Antibody replacements at the interface with UPF0235 protein Ctha_0036

A lone tyrosine, set on a strand just ahead of a loop glycine, is the most distinctive residue of the site examined here on the bacterial UPF0235 protein Ctha_0036. The binder is an antibody Fv. All structures and all effects on binding come from computation, not from measurement.

Target sequence: MISCSEKNGAVDFSVRLQPRASKNEIVGEYDGALKIRIAAPPVENAANKACIEFLAKTFGIAKSQVEILSGDTSRNKLIRIYGIDKTTLLAKFYSKS

Starting Fv sequence: VH: EVQLVESGGGLIQPGGSLRLSCAASGFTISDYWMSWVRQAPGKGLEWVSVIQVVGFTKYADSVKGRFTISRDNSKNTLYLQMSSLRAEDTAVYYCARFGDGDDNYWGQGTMVTVSS VL: DIQMTQSPFTLSASVGDRVTITCRASQSVRKILNWYQQKPGKAPKLLIYAASNLASGVPSRFSGSESGTDFTLTISSLQPEDFATYYCQQMARPPFTFGQGTKVEIK

Folding the sequences together gives this model.
């Protein structure tokens, strides 16, 4: 199960990016982190921008509600999403397709 | 192009019920958080309610227990079911999708008047 | 709930004036704050998102800034089309509350 915590009206969770993918997609979890394929080069600005955009689209929220708290230069990132709670986060990742 | 069109406003007596509709085009409403915002005549904007992508809902305290936000994804339509209406619910009601830059959309609004 | 306290409520100004409107959040919203312009009979129009970013098609005379929980909308040289009511809105968490509004009137 994805490890996450609620803080000040936001939810923090870890992401592991896999760049150079053919499309953006959630591919599972690993060690409490959400594993995401990103259709972007493995350079900091492109991968980070694509990650923010993908998460915003996934949750149907504004890009400004998604923040990278740490890991700007790393495939392992701590993400904060404002305006949702832990229940909303887990429901999205464990809902049936 | 994205459009939001509200309908269902009108004159209603205190204690009555009314359902507002917001027909969306140019995007799939179930992919986004959708909100209702109201504005009483001559007054400011008041956020009313949101429905999240996974279906969870939140409400302003002023309407909690009386209003229900919902959607029909097959009709791409957002609803606000209003009950136990009061004079202070008199307002123009907007549906909105809040986003950054050019992804922030509002409908034209529909007027609800609660009066004897 | 996060309360947004906007000031002034009404502002009289002339074309060409520099106009400053402030909005204070009752607790941290980081930078997740929008500014809207509304003209009579119209829906609000987004001007500024994430405290300081101009929305598409918004003239560069509009700018936004923040310091802690204080947010400022500035119009560097007021134009005739800028006479309107302005609202801030926090998007950090529901309820996504608005400020009370600032009506900018012709002097």
């Amino acid at each position: 199960m994805i490890s996450c915590s609620e803080k000040n009206g936001a939810v923090d969770f870890s992401v592991r990016l896999q760049p150079r993918a053919s499309k953006n997609e959630i591919v599972g979890e690993y060690d409490g982190a959400l594993k995401i394929r990103i259709a972007a080069p493995p350079v900091e600005n492109a991968a980070n921008k694509a990650c923010i955009e993908f998460l915003a689209k996934t949750f149907g929220i504004a890009k400004s509600q998604v923040e990278i708290l740490s890991g700007d230069t790393s495939r392992n990132k701590l993400i904060r999403i404002y305006g949702i709670d832990k229940t909303t986060l887990l429901a999205k990742f464990y809902s049936k397709s | 192009e994205v459009q939001l069109v509200e309908s269902g406003g009108g004159l209603i007596q205190p204690g009555g019920s009314l359902r507002l509709s917001c027909a969306a085009s140019g995007f799939t409403i179930s992919d986004y958080w959708m909100s209702w915002v109201r504005q009483a005549p001559g007054k400011g904007l008041e956020w009313v309610s949101v429905i999240q992508v996974v279906g969870f809902t939140k409400y302003a305290d002023s309407v909690k227990g009386r209003f229900t936000i919902s959607r029909d994804n097959s009709k791409n339509t957002l609803y606000l079911q209003m009950s136990s209406l009061r004079a202070e619910d008199t307002a123009v009601y907007y549906c909105a999708r809040f986003g950054d830059g050019d992804d922030n959309y509002w409908g034209q609004g529909t007027m609800v008047t609660v009066s004897s | 709930d996060i309360q947004m306290t906007q000031s002034p409520f009404t502002l009289s100004a002339s074309v060409g004036d520099r106009v400053t409107i402030t909005c204070r959040a009752s607790q941290s919203v980081r930078k997740i704050l929008n500014w809207y312009q509304q003209k009579p009979g119209k829906a609000p129009k987004l001007l500024i998102y994430a405290a300081s970013n101009l929305a598409s098609g918004v003239p560069s005379r509009f700018s936004g800034s923040e310091s802690g929980t204080d947010f400022t909308l500035t119009i560097s040289s007021l134009q005739p089309e800028d006479f309107a009511t302005y609202y801030c809105q926090q998007m950090a968490r529901p309820p996504f509350t608005f400020g009370q509004g600032t009506k900018v009137e012709i002097k």

Heavy- and light-chain residues carry the prefixes H: and L:, and residues without a prefix belong to the target. Numbering runs sequentially along each chain and follows no antibody scheme. Each trial is built on and compared with the parent sequence, meaning the best design up to that point. The first parent is the starting Fv, which has no reliably modelled position on the target.

1. H:Y32W + H:V54A is predicted to weaken binding. The pair enlarges an aromatic ring in CDR-H1 and trims a hydrophobic side chain in CDR-H2. Neither parent nor variant can be placed on the target with confidence, so contacts offer no explanation, and the two effects cannot be separated. The starting Fv remains the parent sequence.

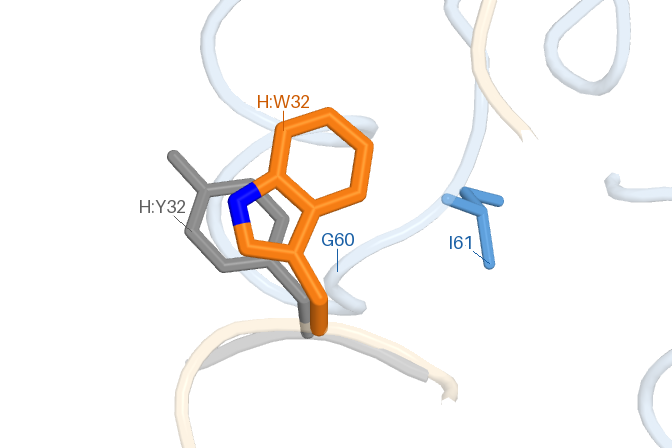
H:Y32W is shown near G60 and I61, with the old side chain gray, the new one orange and target residues blue. Only one of the repeated predictions is pictured each time, with dashes for its possible hydrogen bonds; the text follows the consensus of the predictions, so the two can differ.

2. H:F56P is expected to enhance affinity. The Fv now takes up a well-defined position, in which the CDR-H2 proline only grazes the helix residue T88. So small a contact is unlikely to account for the gain, and proline may act instead by restricting the shape of the loop. This variant becomes the parent sequence.

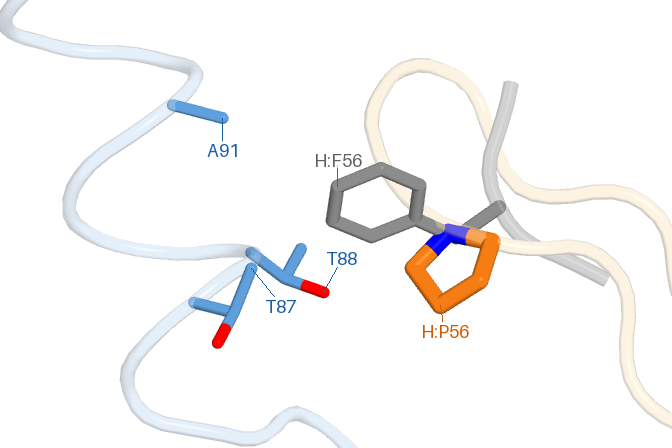
H:F56P is shown with target residues T87, T88 and A91.

3. L:I32Y is predicted to weaken binding greatly. In the parent, this CDR-L1 isoleucine rests against Q65 and the ring of Y82, whereas the variant has no dependable binding geometry. Tyrosine is longer and has a broad, rigid ring, which probably does not fit the space between these target residues. Isoleucine is kept.

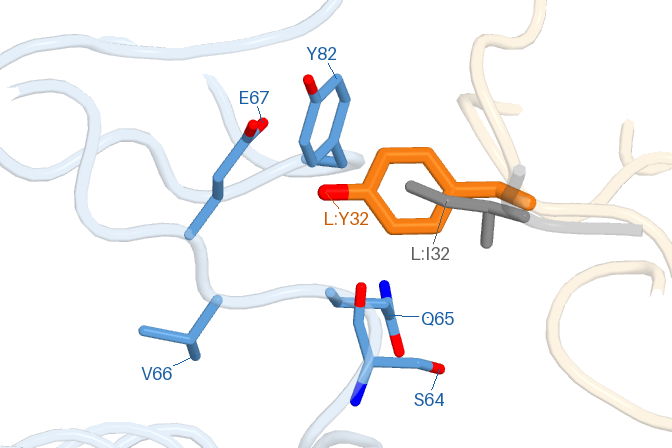
L:I32Y is overlaid on the parent's pose beside target residues S64, Q65, E67 and Y82.

4. Together, H:V53I + L:A92V + L:R93I is expected to reduce affinity sharply. Beforehand, H:V53 in CDR-H2 lies against F59, while in CDR-L3 L:A92 forms a main-chain hydrogen bond with the backbone of G83 and L:R93 leans on N8 and G9. Afterwards, the placement of the Fv is uncertain. Added bulk near F59, branching beside the backbone bond or loss of the long arginine could each be responsible. None of these replacements is retained.

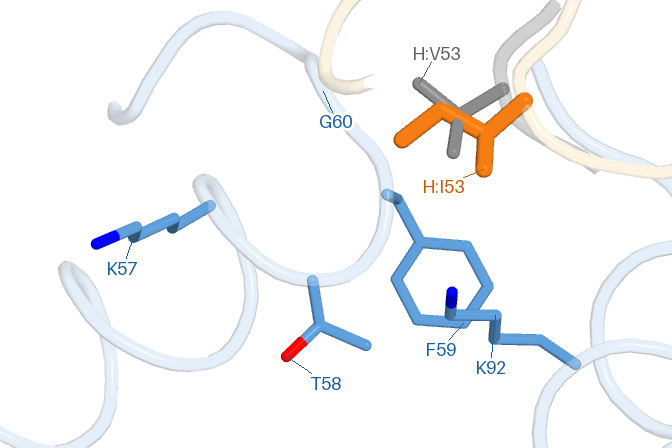
H:V53I is shown with target residues T58, F59, G60 and K92.

5. H:G99D is predicted to weaken binding by a wide margin. The CDR-H3 glycine makes only glancing contact with A62, and the aspartate variant cannot be docked reliably. A carboxylate would find no charge partner in that alanine, and the loop may also depend on backbone angles that glycine reaches most easily. The parent sequence is unchanged.

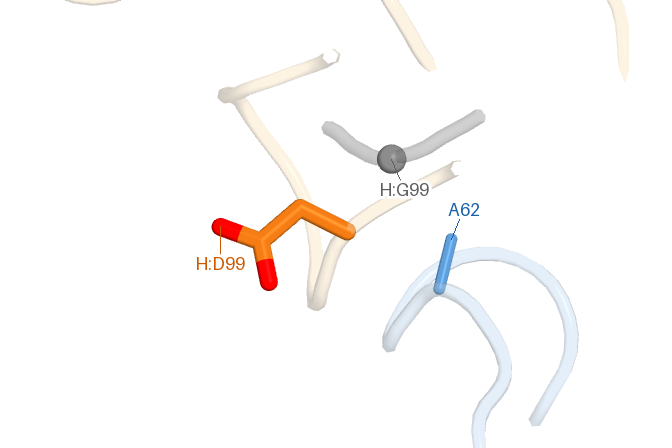
H:G99D is shown beside target residue A62.

6. H:Q52L is expected to reduce affinity substantially. The CDR-H2 glutamine merely brushes I84 and T88, yet with leucine the complex is no longer well defined. These light contacts do not explain the size of the effect. One possibility is that the position needs an amide able to form hydrogen bonds, which leucine lacks. Glutamine stays.

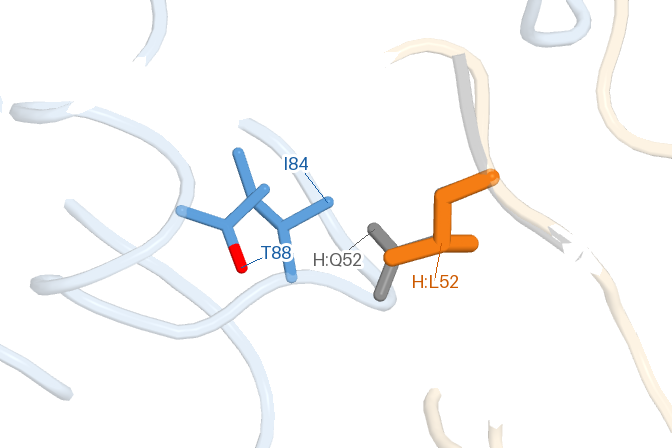
H:Q52L is shown with target residues I84 and T88.

7. The CDR-H1 replacement H:D31Y is predicted to weaken binding. The aspartate sits at the rim of the interface, just within reach of K57 and G60, and the tyrosine variant has no trustworthy placement. Loss of a loose attraction to the positive K57 may contribute, although the parent shows no salt bridge there. The replacement is dropped.

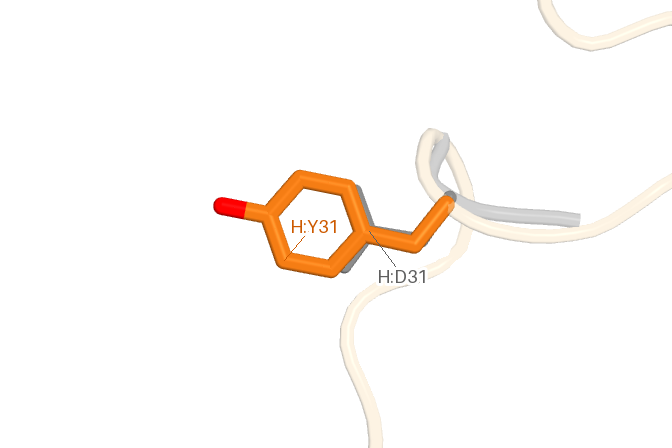
H:D31Y is shown with no target residue close enough to be drawn.

8. H:G55A is expected to reduce affinity severely. This CDR-H2 glycine scarcely meets T88, but adding a methyl group leaves the orientation of the Fv unresolved. The contacts give little guidance. The cause may lie within the loop, where a glycine directly before H:P56 could allow a turn that alanine strains. The parent sequence keeps its glycine.

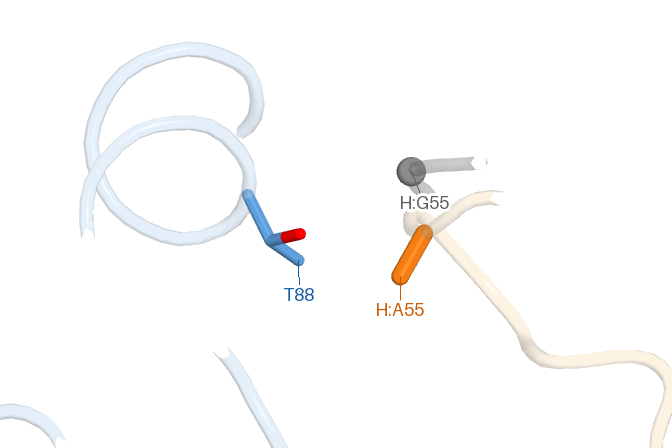
H:G55A is shown near target residue T88.

9. H:W33Q is predicted to strengthen binding greatly. The CDR-H1 tryptophan hydrogen-bonds to the backbone of F59 and lies against I61, G83 and I84. Glutamine preserves the I61 contact and the main-chain bond with G60, but its side chain bonds to the backbone of G83 instead of F59. Elsewhere, H:Q52 gains a hydrogen bond to T88, the backbone of L:M91 gains one to Q65, and L:F96 takes over from L:P94 against G83. Glycine leaves its backbone accessible, and a slim amide probably suits that surface better than a bulky indole, letting both chains settle. The variant becomes the parent sequence.

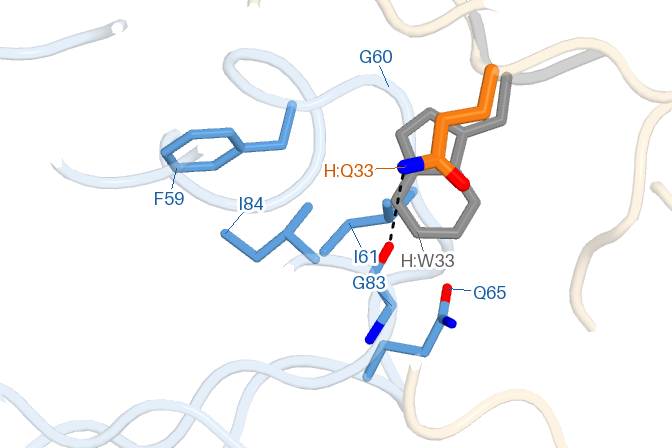
H:W33Q is shown among target residues F59, G60, I61, Q65, G83 and I84.

10. L:R30L is expected to reduce affinity. The CDR-L1 arginine forms a salt bridge with E67 and lies along Y82, though it also comes close to the like charge of R80. Leucine retains only the Y82 contact, and nearby L:I32 parts from Q65. Relief from R80 apparently does not repay these losses when a purely hydrophobic side chain is left beside the charged pair. Leucine is not adopted.

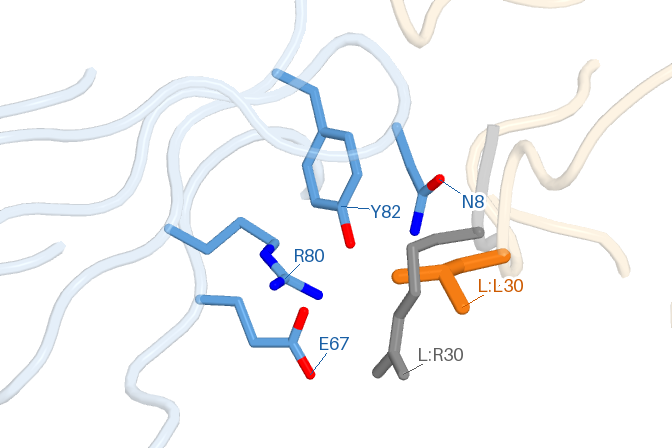
L:R30L is shown with target residues N8, E67, R80 and Y82.

11. The pair H:Q52R + H:G99F is predicted to weaken binding drastically. In the parent, H:Q52 rests on T88 and hydrogen-bonds to it, and H:G99 just reaches A62. The variant has no credible docked arrangement. Both new side chains are larger, so crowding is plausible, and each position has already responded poorly to a different replacement, but their shares here are unknown. Neither is carried forward.

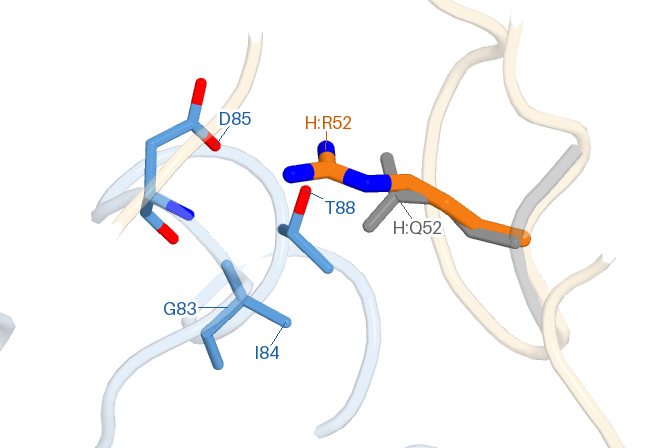
H:Q52R is overlaid on the parent's pose near target residues G83, I84, D85 and T88.

12. With L:S28Y + L:R30E, predicted affinity is about the same. In CDR-L1, the tyrosine makes fuller contact with N8 than the serine does. The glutamate stays against Y82 but gives up the E67 salt bridge and removes the like charge near R80, while L:I32 again loses Q65. The gain at N8 may offset a cost at L:30, though neither replacement is tested alone. The parent sequence stands.

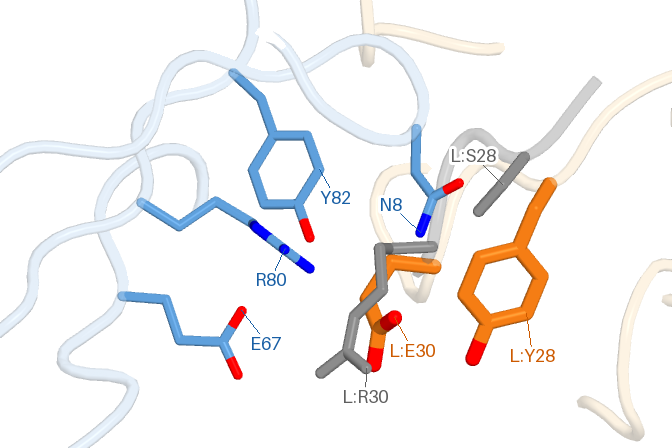
L:S28Y + L:R30E is shown with target residues N8, E67, R80 and Y82.

13. L:A50V is predicted to weaken binding. Alanine and valine alike only skim S64 from CDR-L2, so the differences lie elsewhere: H:D100 no longer rests on S64, L:I32 separates from Q65, and H:P56 gains contact with T87. The branched side chain may nudge the Fv away from the helical turn holding S64 and Q65. Alanine is retained.

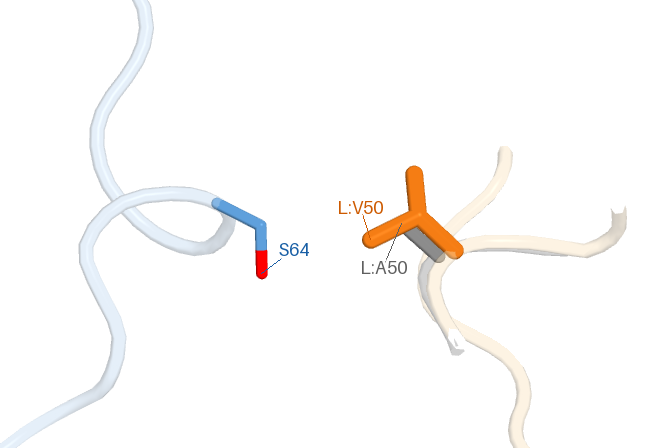
L:A50V is shown beside target residue S64.

14. L:I32L is expected to leave affinity essentially unchanged. Leucine keeps the contacts with Q65 and Y82 and extends to S64. In addition, L:R93 hydrogen-bonds to the backbone of N8 and L:P94 returns to G83, but these additions bring no clear benefit. Taken with trial 3, this suggests that the position accepts aliphatic side chains of similar size more readily than a large ring. The parent sequence keeps isoleucine.

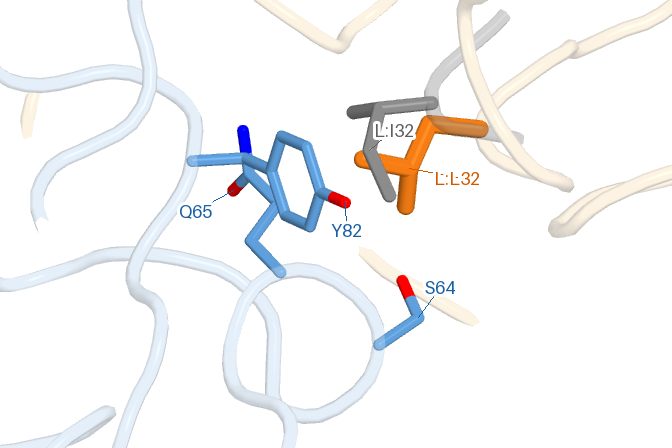
L:I32L is shown with target residues S64, Q65 and Y82.

15. H:P56F + L:R30Q is expected to enhance affinity. Where proline hardly reaches T88, the restored phenylalanine covers T87, T88 and A91, whose methyl groups suit an aromatic ring. Glutamine at L:30 holds Y82 with neither the E67 salt bridge nor the repulsion from R80, and L:I32 loses its contact with Q65. Better helix coverage and a neutral polar group beside opposing charges may both help, but neither is isolated. The contrast with trial 2 could reflect the intervening H:W33Q. Both replacements enter the parent sequence.

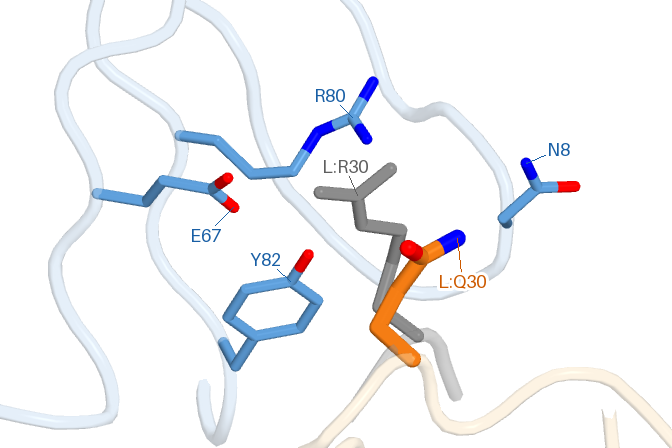
L:R30Q is shown with target residues N8, E67, R80 and Y82.

16. The combination H:Y32L + H:G55D + L:M91F is predicted to strengthen binding. Leucine at H:32 lies against G60 as tyrosine does, and H:55 has no persistent target contact before or after. In CDR-L3, L:F91 preserves the bond from its backbone to Q65 and adds packing against A62 and Q65. H:Q33 gains a hydrogen bond to Q65, H:Q52 leaves T88 to bond with the backbone of G83, H:V53 reaches K92, and H:D100 loses A62. The ring may fill space that methionine leaves open, although credit belongs to the set. Unlike the alanine of trial 8, aspartate is accommodated at H:55, perhaps because proline no longer follows it. All three replacements are carried forward.

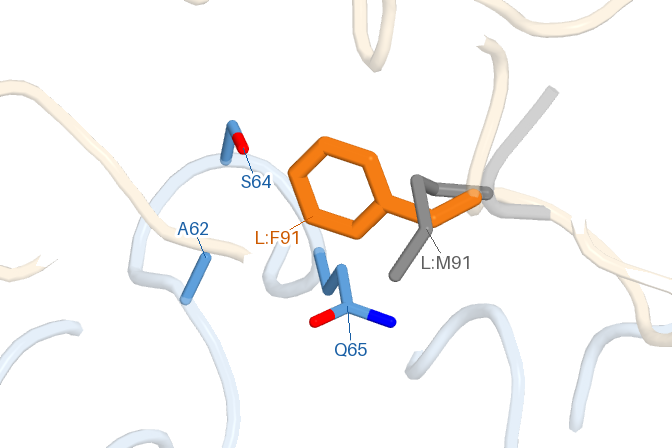
L:M91F is shown with target residues A62, S64 and Q65.

17. L:A92W is expected to reduce affinity. Tryptophan maintains the main-chain bond with G83 and adds contact with N8 and Y82, while H:D100 settles on S64 and L:F96 on G83. However, L:Q30 loses Y82, and L:I32 loses S64 and Q65. The indole seems to win its place by displacing CDR-L1 from more useful contacts. The parent sequence keeps alanine.

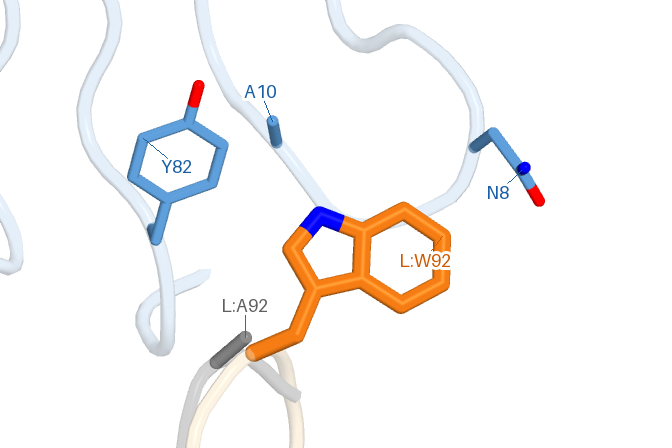
L:A92W is shown with target residues N8, A10 and Y82.

The best design overall is that of trial 16, which has a confidently modelled interface and is predicted to bind far more strongly than the starting Fv. It differs from the start by H:Y32L + H:W33Q + H:G55D + L:R30Q + L:M91F, with H:56 back at its original phenylalanine.

Final Fv sequence: VH: EVQLVESGGGLIQPGGSLRLSCAASGFTISDLQMSWVRQAPGKGLEWVSVIQVVDFTKYADSVKGRFTISRDNSKNTLYLQMSSLRAEDTAVYYCARFGDGDDNYWGQGTMVTVSS VL: DIQMTQSPFTLSASVGDRVTITCRASQSVQKILNWYQQKPGKAPKLLIYAASNLASGVPSRFSGSESGTDFTLTISSLQPEDFATYYCQQFARPPFTFGQGTKVEIK

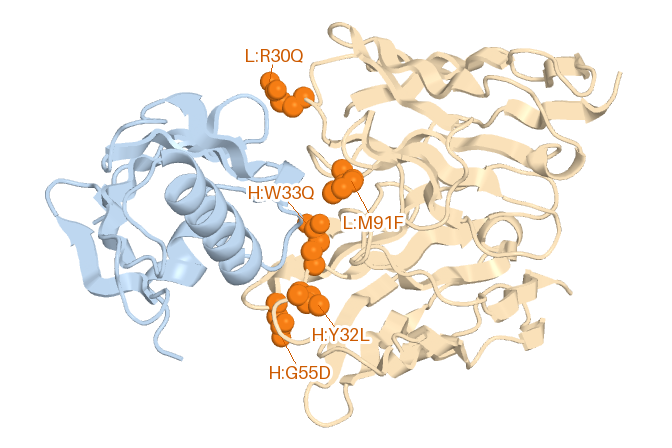
The whole final complex is shown with the target pale blue, the binder pale orange and side chains that differ from the start as orange spheres.

On this target, the predictions favor a binder that hydrogen-bonds to accessible backbone. Glutamine at H:33, the clearest single gain, pairs main chains with G60 and bonds to Q65 in the final design. Glutamine at H:52 and the main chain of a small residue at L:92 engage G83. Aspartate at H:100 bonds to the backbone of K63 and S64, and lysine at H:58 forms a salt bridge with D85, although neither position is varied.

Around this polar center, the predictions favor nonpolar side chains sized to their space. Isoleucine or leucine suits L:32 beside Q65 and Y82, and valines at H:53 and H:54 together cover F59, A91 and K92. Phenylalanine at H:56 over T87, T88 and A91, phenylalanine at L:91 against A62 and Q65, and glutamine at L:30 on Y82 are supported only in combination with other replacements.

The predictions disfavor large rings at H:31, H:33, L:32 and L:92, valine at L:50, leucine at L:30, and the tested departures from H:Q52 and H:G99. Added bulk appears useful only where the neighboring loops can stay seated on the target.